# Nanobody design against dynein light chain Tctex-type 1

Target, dynein light chain Tctex-type 1 from Rhodymeniophycidae: MATANPNGPDSPTASNKTVPHDSAIDNALLVSHNTLDEDFIKEIVEKAVDDVIQDATYSHDATNVWANKIAELLVRTLVNVDRDNKYIVTSMIVQNLRQGMRSATSCFWNAQTDNGYSLTREKNGMYVITTVFICKA

Starting nanobody (VHH), numbered sequentially along the chain: QVQLQESGGGLVQPGGSLRLSCAASGSTSSITNMGWYRQAPGKQRELVAAIILGTLKKYADSVKGRFTISRDNAKNTVYLQMNSLKPEDTAVYYCTADLFDDEEDYWGQGTQVTVSS

Modelled complex:
């Protein structure tokens, strides 16, 4: 509770000691993190992008529909695999005209239970940028 | 709308095998994910295995290497081959399906699997 100390806020985190691994405490704190890993998220994102876009090229009229389908497909898939989380999925499709683009995200959450993944896929003259946030319910 | 019908449950000895089937009928062309959940008495439902996005397979850690999920797309049927069964596999097994353009979750009625000597 009073672990934050204004007199020396960072000194106890020095990493010169071997971390004692009390496995009972670590297991209790980390159980929810092991359900959906980054490799699985990458796999389903790549599959969903391929299924929706296939071999199409950028279309001003169609890309909004594709972005919606990718996000919806991913949310439904994630819920099917693990119903104990909240999910936020965004999908952005950008025509590659060699223009610049910047994007930033900030989160206030529980870093021990909540995760975010951002994957960029270049396909058919487009960048498809998919972000998946997984937060413990 | 889809309807799901499970079959193949029963009583089996530890170490034995069962094969569950789940046949989907109705508006099946929109199915994106199908799979199996199970619920033991006093416990929450848990994922057992699923085929997602048409081809990707996901298994619970507790069943990897023992259970195999497969799908016959022509029959809209998903199978769960359960080998090396243990007493802790005793549960009601539910087939589930997700459709791309329908918010409703579809569940079968369940089939009992009991592993006991």
């Amino acid at each position: 509770m009073a672990t934050a100390n204004p007199n020396g806020p960072d000194s106890p985190t020095a990493s010169n000691k071997t971390v004692p691994h009390d496995s009972a405490i670590d297991n209790a704190l980390l159980v929810s993190h092991n359900t959906l890993d980054e490799d699985f998220i990458k796999e389903i994102v790549e599959k969903a992008v391929d299924d929706v876009i296939q071999d199409a090229t950028y279309s001003h009229d169609a890309t909004n529909v594709w972005a919606n389908k990718i996000a919806e497909l991913l949310v439904r898939t994630l819920v099917n695999v693990d119903r104990d989380n909240k999910y936020i999925v965004t999908s952005m499709i950008v025509q590659n005209l060699r223009q610049g683009m910047r994007s930033a995200t900030s989160c206030f959450w529980n870093a021990q239970t909540d995760n975010g993944y951002s994957l960029t896929r270049e396909k058919n003259g487009m960048y498809v940028i998919t972000t998946v946030f997984i937060c413990k319910a | 709308q889809v309807q799901l019908q499970e079959s193949g449950g029963g009583l089996v000895q530890p170490g034995g095998s069962l094969r569950l089937s789940c046949a989907a009928s109705g508006s099946t062309s929109s199915i994106t994910n199908m799979g199996w959940y199970r619920q033991a008495p006093g416990k929450q439902r848990e994922l057992v295995a699923a085929i997602i996005l048409g081809t990707l397979k996901k298994y619970a850690d507790s069943v990897k290497g023992r259970f195999t999920i497969s799908r016959d797309n022509a029959k809209n049927t998903v199978y769960l081959q359960m080998n090396s069964l243990k007493p802790e596999d005793t549960a009601v097994y539910y087939c589930t399906a997700d459709l791309f353009d329908d918010e409703e979750d579809y569940w079968g009625q369940g089939t009992q699997v009991t592993v006991s000597s």

All structures and effects described here are predicted by modelling, and none has been measured in an experiment.

1. N33H is expected to reduce affinity sharply. In the starting nanobody, N33 of CDR1 forms a hydrogen bond with T77 on a target helix. With histidine in its place, the model finds no reliable way to dock the binder. The imidazole ring is larger than the amide and places its polar atoms differently, so it may lose the bond without offering anything in return. The starting design remains the parent sequence.

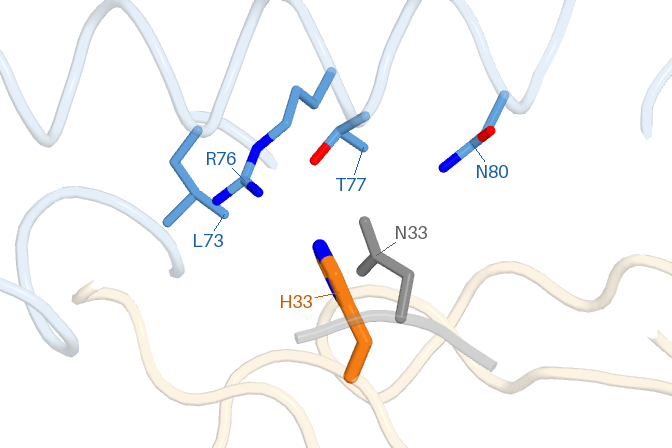
N33H near target L73, R76, T77 and N80, with the old side chain in gray, the new one in orange and target residues in blue. Only one of the repeated predictions is pictured each time, with dashes for its possible hydrogen bonds; the description keeps to bonds found in a majority of the models.

2. T55E is expected to leave affinity about where it is. T55, in CDR2, only grazes target K47, whereas glutamate lies along that lysine and forms a salt bridge with it. The charges match, but an ion pair between flexible side chains often gains little over their interactions with water, which may be the case here. The mutation is not kept.

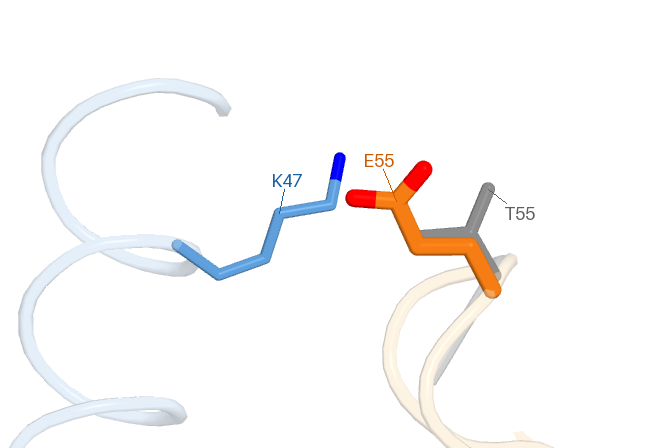
T55E beside target K47.

3. For E103W, the expectation is enhanced affinity. E103 in CDR3 makes a backbone hydrogen bond to target R76. Tryptophan instead rests against that arginine, while framework residue Y37 loses its packing with target R83. A broad indole ring suits the flat, positively charged end of an arginine, and that pairing plausibly outweighs what is lost. This candidate becomes the parent sequence.

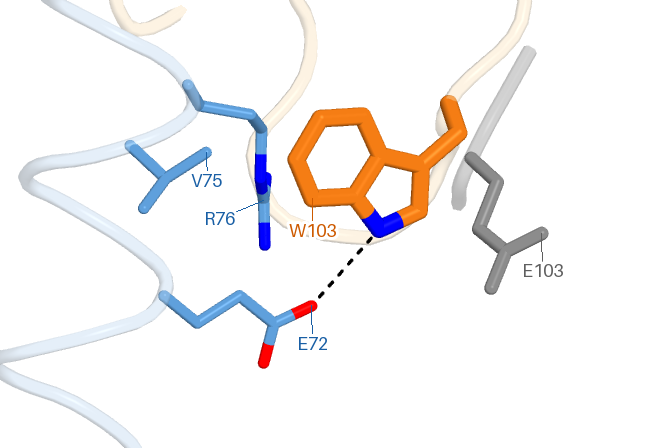
E103W with target E72, V75 and R76.

4. A large reduction in affinity is expected from L53T. The CDR2 leucine sits against target I44, K47 and L73, bridging two helices, and the threonine candidate cannot be placed on the target with confidence. Threonine is shorter and carries a hydroxyl, so it probably cannot cover this largely hydrophobic patch. L53 stays.

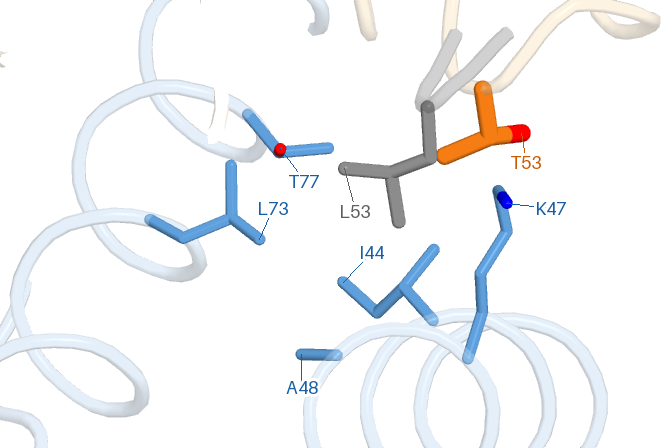
L53T among target I44, K47, A48, L73 and T77.

5. N33F is expected to enhance affinity greatly. In the current parent sequence, N33 makes only glancing contact with target R76, T77 and N80. Phenylalanine settles against target N80 and V81, and the binder's F100 picks up a contact with target E72. The likely explanation is that a large, nonpolar ring fills space that asparagine leaves open. Given the result with histidine, a ring alone does not seem to be enough. N33F joins E103W in the parent sequence.

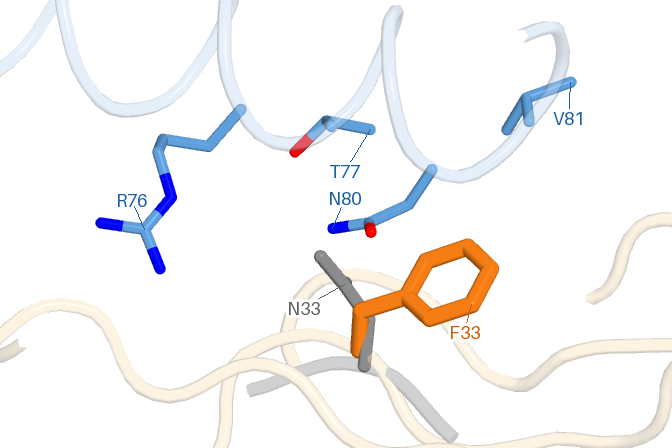
N33F with target R76, T77, N80 and V81.

6. The pair F33V/L99I is expected to reduce affinity substantially. Valine just brushes target T77 and N80, giving up the ring's hold on N80 and V81. In CDR3, I99 keeps the backbone hydrogen bond that L99 makes to target R76. The binder's I52 gains contact with target V81, but its L47 loses that same partner and its L56 comes away from target K47. The smaller side chain at 33 is the more obvious suspect, although the two mutations are not tested separately. Neither is kept.

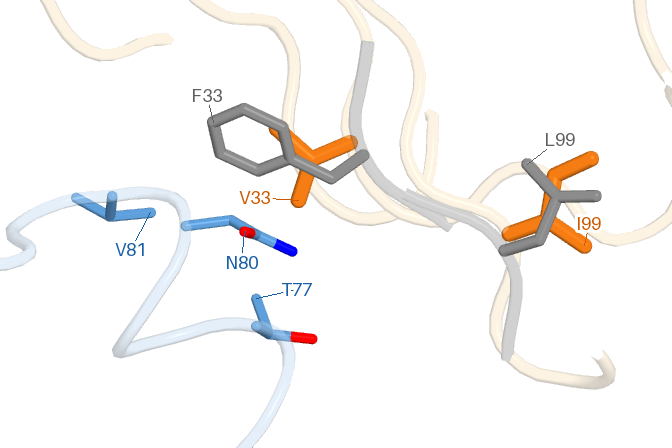
F33V/L99I, with target T77, N80 and V81 drawn.

7. With F100L, expected affinity hardly changes. F100 in CDR3 spreads across target K69, E72 and L73, while leucine reaches only L73. This suggests that the hydrophobic contact with L73 matters more than those with the two charged residues. The parent sequence retains F100.

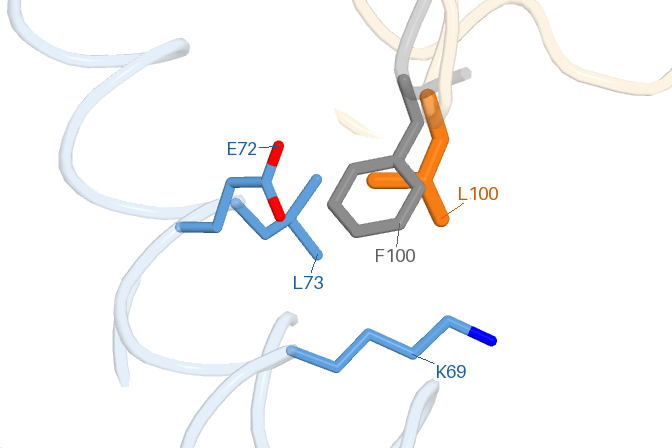
F100L facing target K69, E72 and L73.

8. I52T is expected to reduce affinity severely. I52 in CDR2 nestles against target F40 and T77, and with threonine there the model gives no dependable arrangement of the complex. Both residues branch at the beta carbon, but threonine is smaller and polar. The site therefore appears to need nonpolar bulk next to F40, and the mutation is dropped.

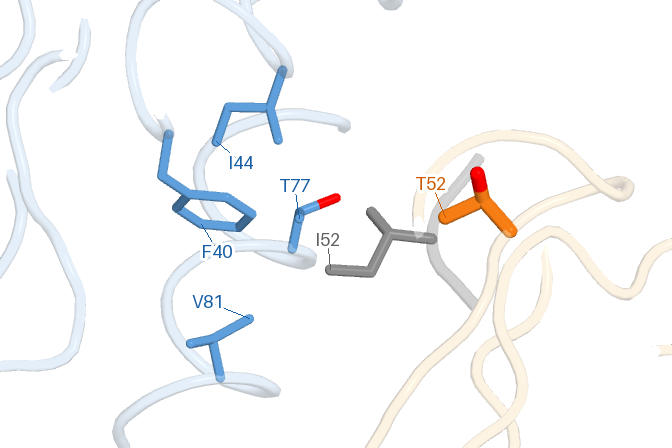
I52T near target F40, I44, T77 and V81, with the candidate overlaid on the parent's binding position.

9. No appreciable change in affinity is expected for F100I. Like leucine, isoleucine keeps the binder's contact with target L73 and gives up those with K69 and E72. Three differently shaped hydrophobic residues thus perform similarly, so position 100 seems tolerant as long as L73 is covered. The parent sequence is unchanged.

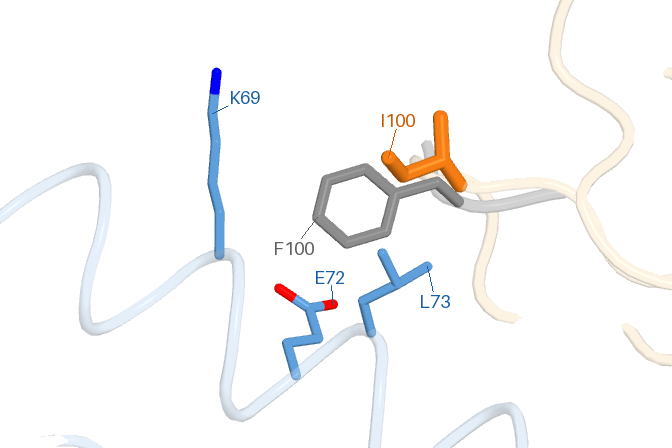
F100I facing target K69, E72 and L73.

10. Together, F33Y/L56Y are expected to reduce affinity by a wide margin. Y33 touches target N80 but no longer V81. In CDR2, L56 lies over target E43, I44 and K47, whereas Y56 contacts L29, F40, E43 and I44, and the whole binder shifts. The binder's L53 and D98 gain packing with target T77 and R76, respectively. However, its Y37 loses a hydrogen bond to the backbone of target N80, and its L47 and I52 part from target V81 and F40. Either tyrosine could be pushing the nanobody out of its earlier fit, and both are discarded.

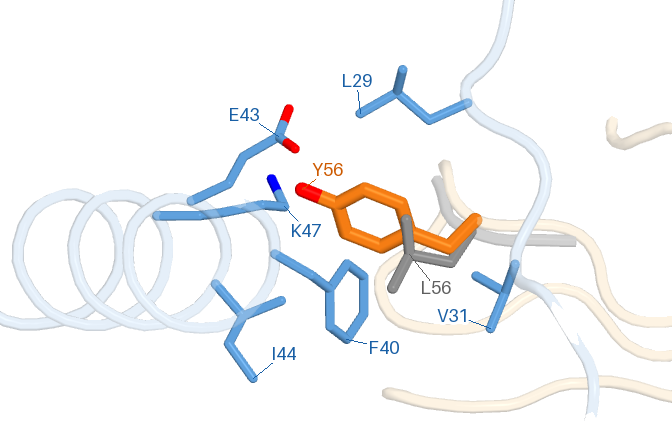
L56Y with target L29, V31, F40, E43, I44 and K47, with the parent overlaid on the candidate's binding position.

11. F33T/D105N is expected to bring a steep reduction in affinity. In the parent sequence, F33 leans on target N80 and V81, and D105 in CDR3 forms a salt bridge with target R83. The candidate has no trustworthy predicted binding mode. Threonine removes the ring and asparagine removes the negative charge, so either loss, or both, could be responsible. F33 and D105 stay.

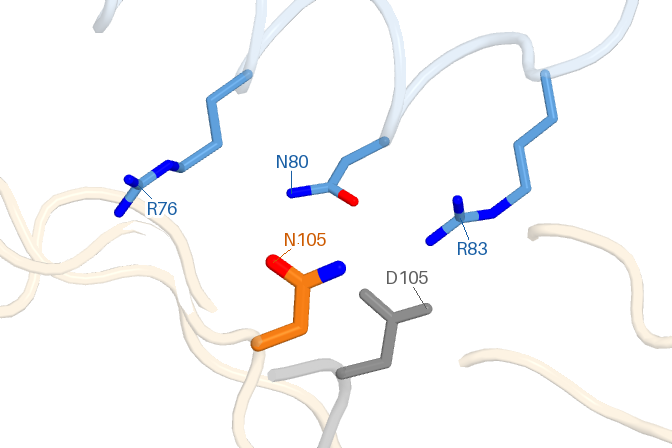
D105N with target R76, N80 and R83.

12. Affinity is expected to be much reduced by F33L/L53F. L33 makes only faint contact with target N80, in place of the ring's packing with N80 and V81. F53 keeps the contacts that L53 now has with target K47, A48 and L73 and adds I44, while the binder's F100 loses target E72. The result fits a preference for phenylalanine at 33, but crowding by the larger residue at 53 cannot be excluded. The pair is not carried forward.

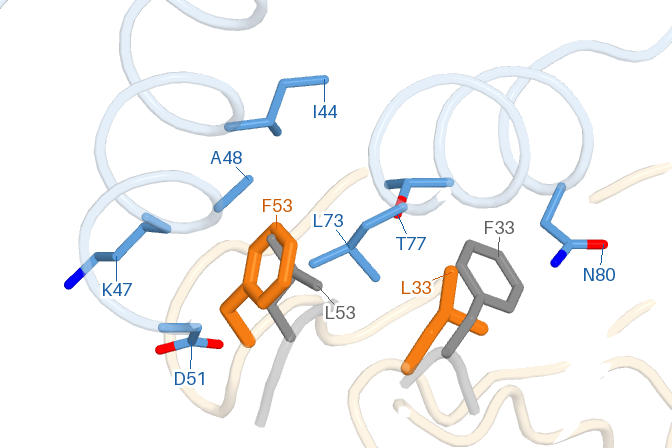
F33L/L53F with target I44, K47, A48, D51, L73, T77 and N80.

13. L56P is expected to reduce affinity drastically. Leucine covers target E43, I44 and K47, and with proline the model does not settle on a convincing complex. Proline has less reach, lacks a backbone NH and restricts the chain, so it may both remove contacts and distort CDR2. The parent sequence keeps L56.

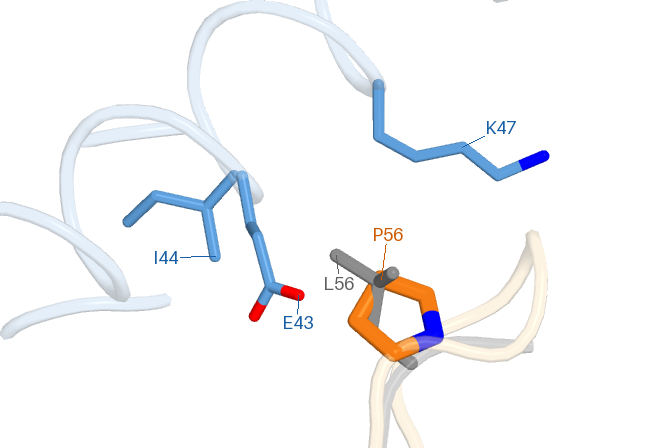
L56P near target E43, I44 and K47, with the candidate overlaid on the parent's binding position.

14. The combination T32I/L56I is expected to enhance affinity. In CDR1, I32 contacts target L73 as T32 does, but with a wholly nonpolar side chain. I56 preserves the leucine's contacts with target E43, I44 and K47 and extends to F40, and the binder's K58 gains contact with target V81. Both mutations plausibly improve the hydrophobic fit, though their contributions cannot be separated. Both enter the parent sequence.

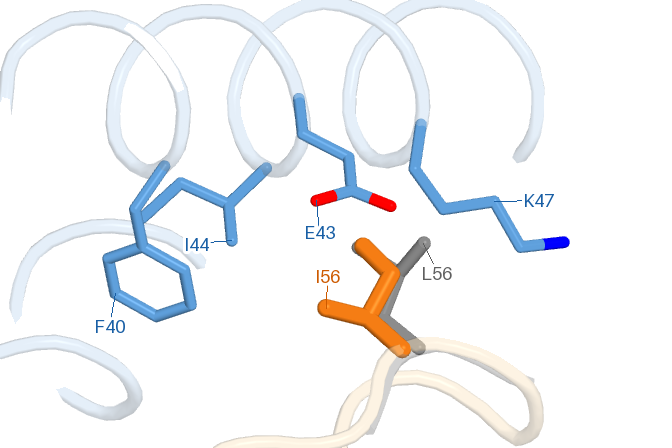
L56I with target F40, E43, I44 and K47.

15. S30G is expected to have essentially no effect on affinity. Neither serine nor glycine at this CDR1 position makes a lasting contact with the target. The binder's I56 loses its contact with target F40 at no evident cost, a hint that this particular contact is not decisive. S30 is retained.

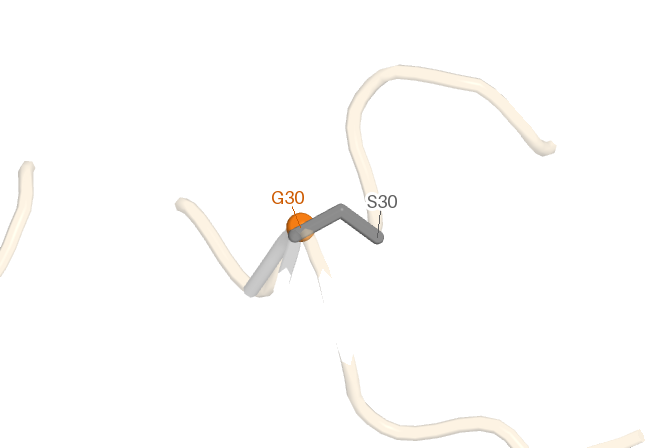
S30G, with no target residue close enough to be drawn.

16. For T55K, reduced affinity is expected. Where threonine scarcely reaches target K47, the new lysine lies against it. The binder's I32 gains contact with target R76, and its K58 loses target V81. Placing two positive charges together is a likely cause, consistent with glutamate being tolerated at the same position. T55 stays.

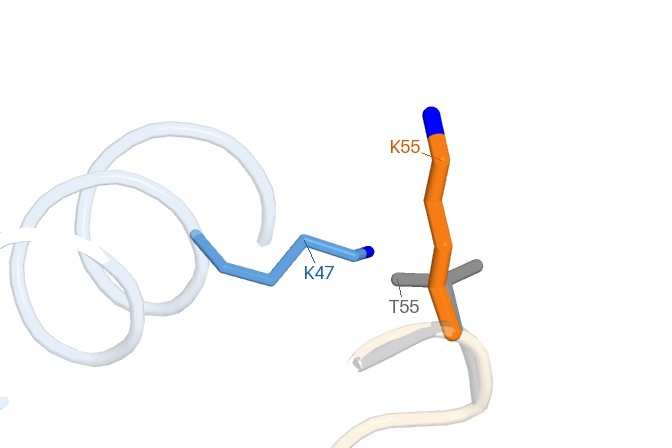
T55K beside target K47, with the parent overlaid on the candidate's binding position.

17. I52L/W103P is expected to give about the same affinity as the parent sequence. L52 keeps the isoleucine's contacts with target F40 and T77 and adds V81. P103 only skims target R76, whereas tryptophan covers both E72 and R76. The binder's F33 regains a contact with target V81 that has lapsed in the parent, and its I56 loses target F40. A gain at 52 may offset a loss at 103, or neither may matter much in this background. The pair is not adopted.

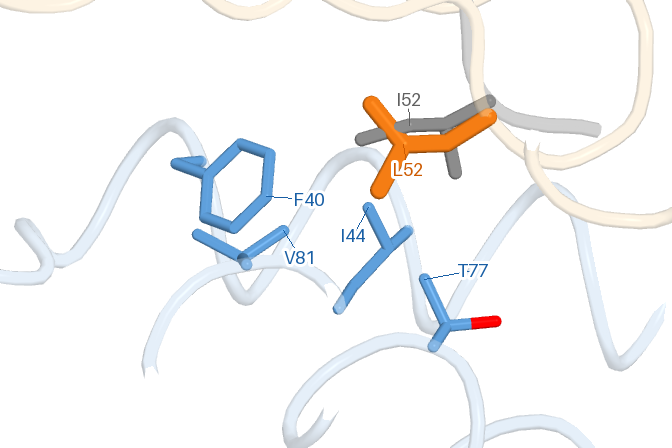
I52L with target F40, I44, T77 and V81.

The best design is candidate 14, which carries T32I/N33F/L56I/E103W. Its interface is modelled with confidence, and its expected affinity is far higher than that of the starting nanobody.

Final sequence: QVQLQESGGGLVQPGGSLRLSCAASGSTSSIIFMGWYRQAPGKQRELVAAIILGTIKKYADSVKGRFTISRDNAKNTVYLQMNSLKPEDTAVYYCTADLFDDWEDYWGQGTQVTVSS

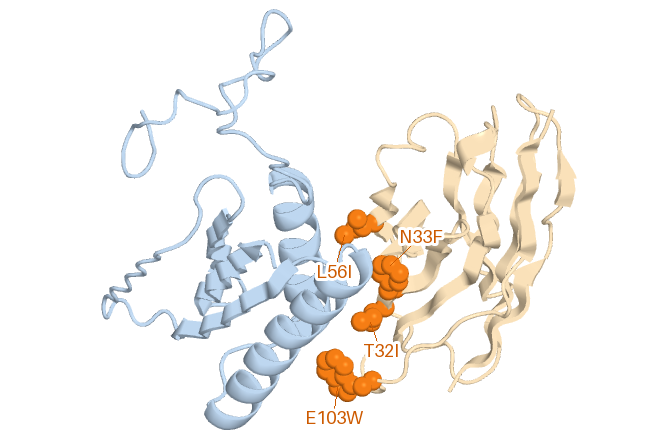
The whole final complex, with the target in pale blue, the binder in pale orange and the side chains that differ from the start as orange spheres.

Against this target, the predictions favor a binder that covers the helical surface around F40, I44, L73, T77 and V81 with well-fitted hydrophobic side chains. CDR2 supplies much of that cover through I52, L53 and I56, and leucine also appears workable at 52 and 56. In CDR1, phenylalanine at 33, next to target N80, gives the largest predicted gain, and every candidate that replaces it fares much worse, though always alongside a second mutation. Target L73 is also met by the binder's I32 and by position 100, where phenylalanine, leucine and isoleucine serve about equally.

The target's arginines call for different partners. In the final model, target R76 forms a salt bridge with the binder's D98, makes hydrogen bonds to the CDR3 backbone and lies against W103, a helpful but perhaps replaceable ring. Target R83 pairs with the binder's D105, and target N80 is hydrogen bonded to the binder's D98 and Y37. These polar contacts look worth preserving, although none is tested by a mutation of its own.

The predictions argue against histidine at binder position 33, threonine at 52 or 53, proline at 56, and lysine at 55 beside target K47. Larger aromatic residues at 53 and 56 appear only in poorly performing pairs and deserve caution. Overall, the models favor side chains of suitable size and polarity, and an added contact or salt bridge does not by itself raise predicted affinity.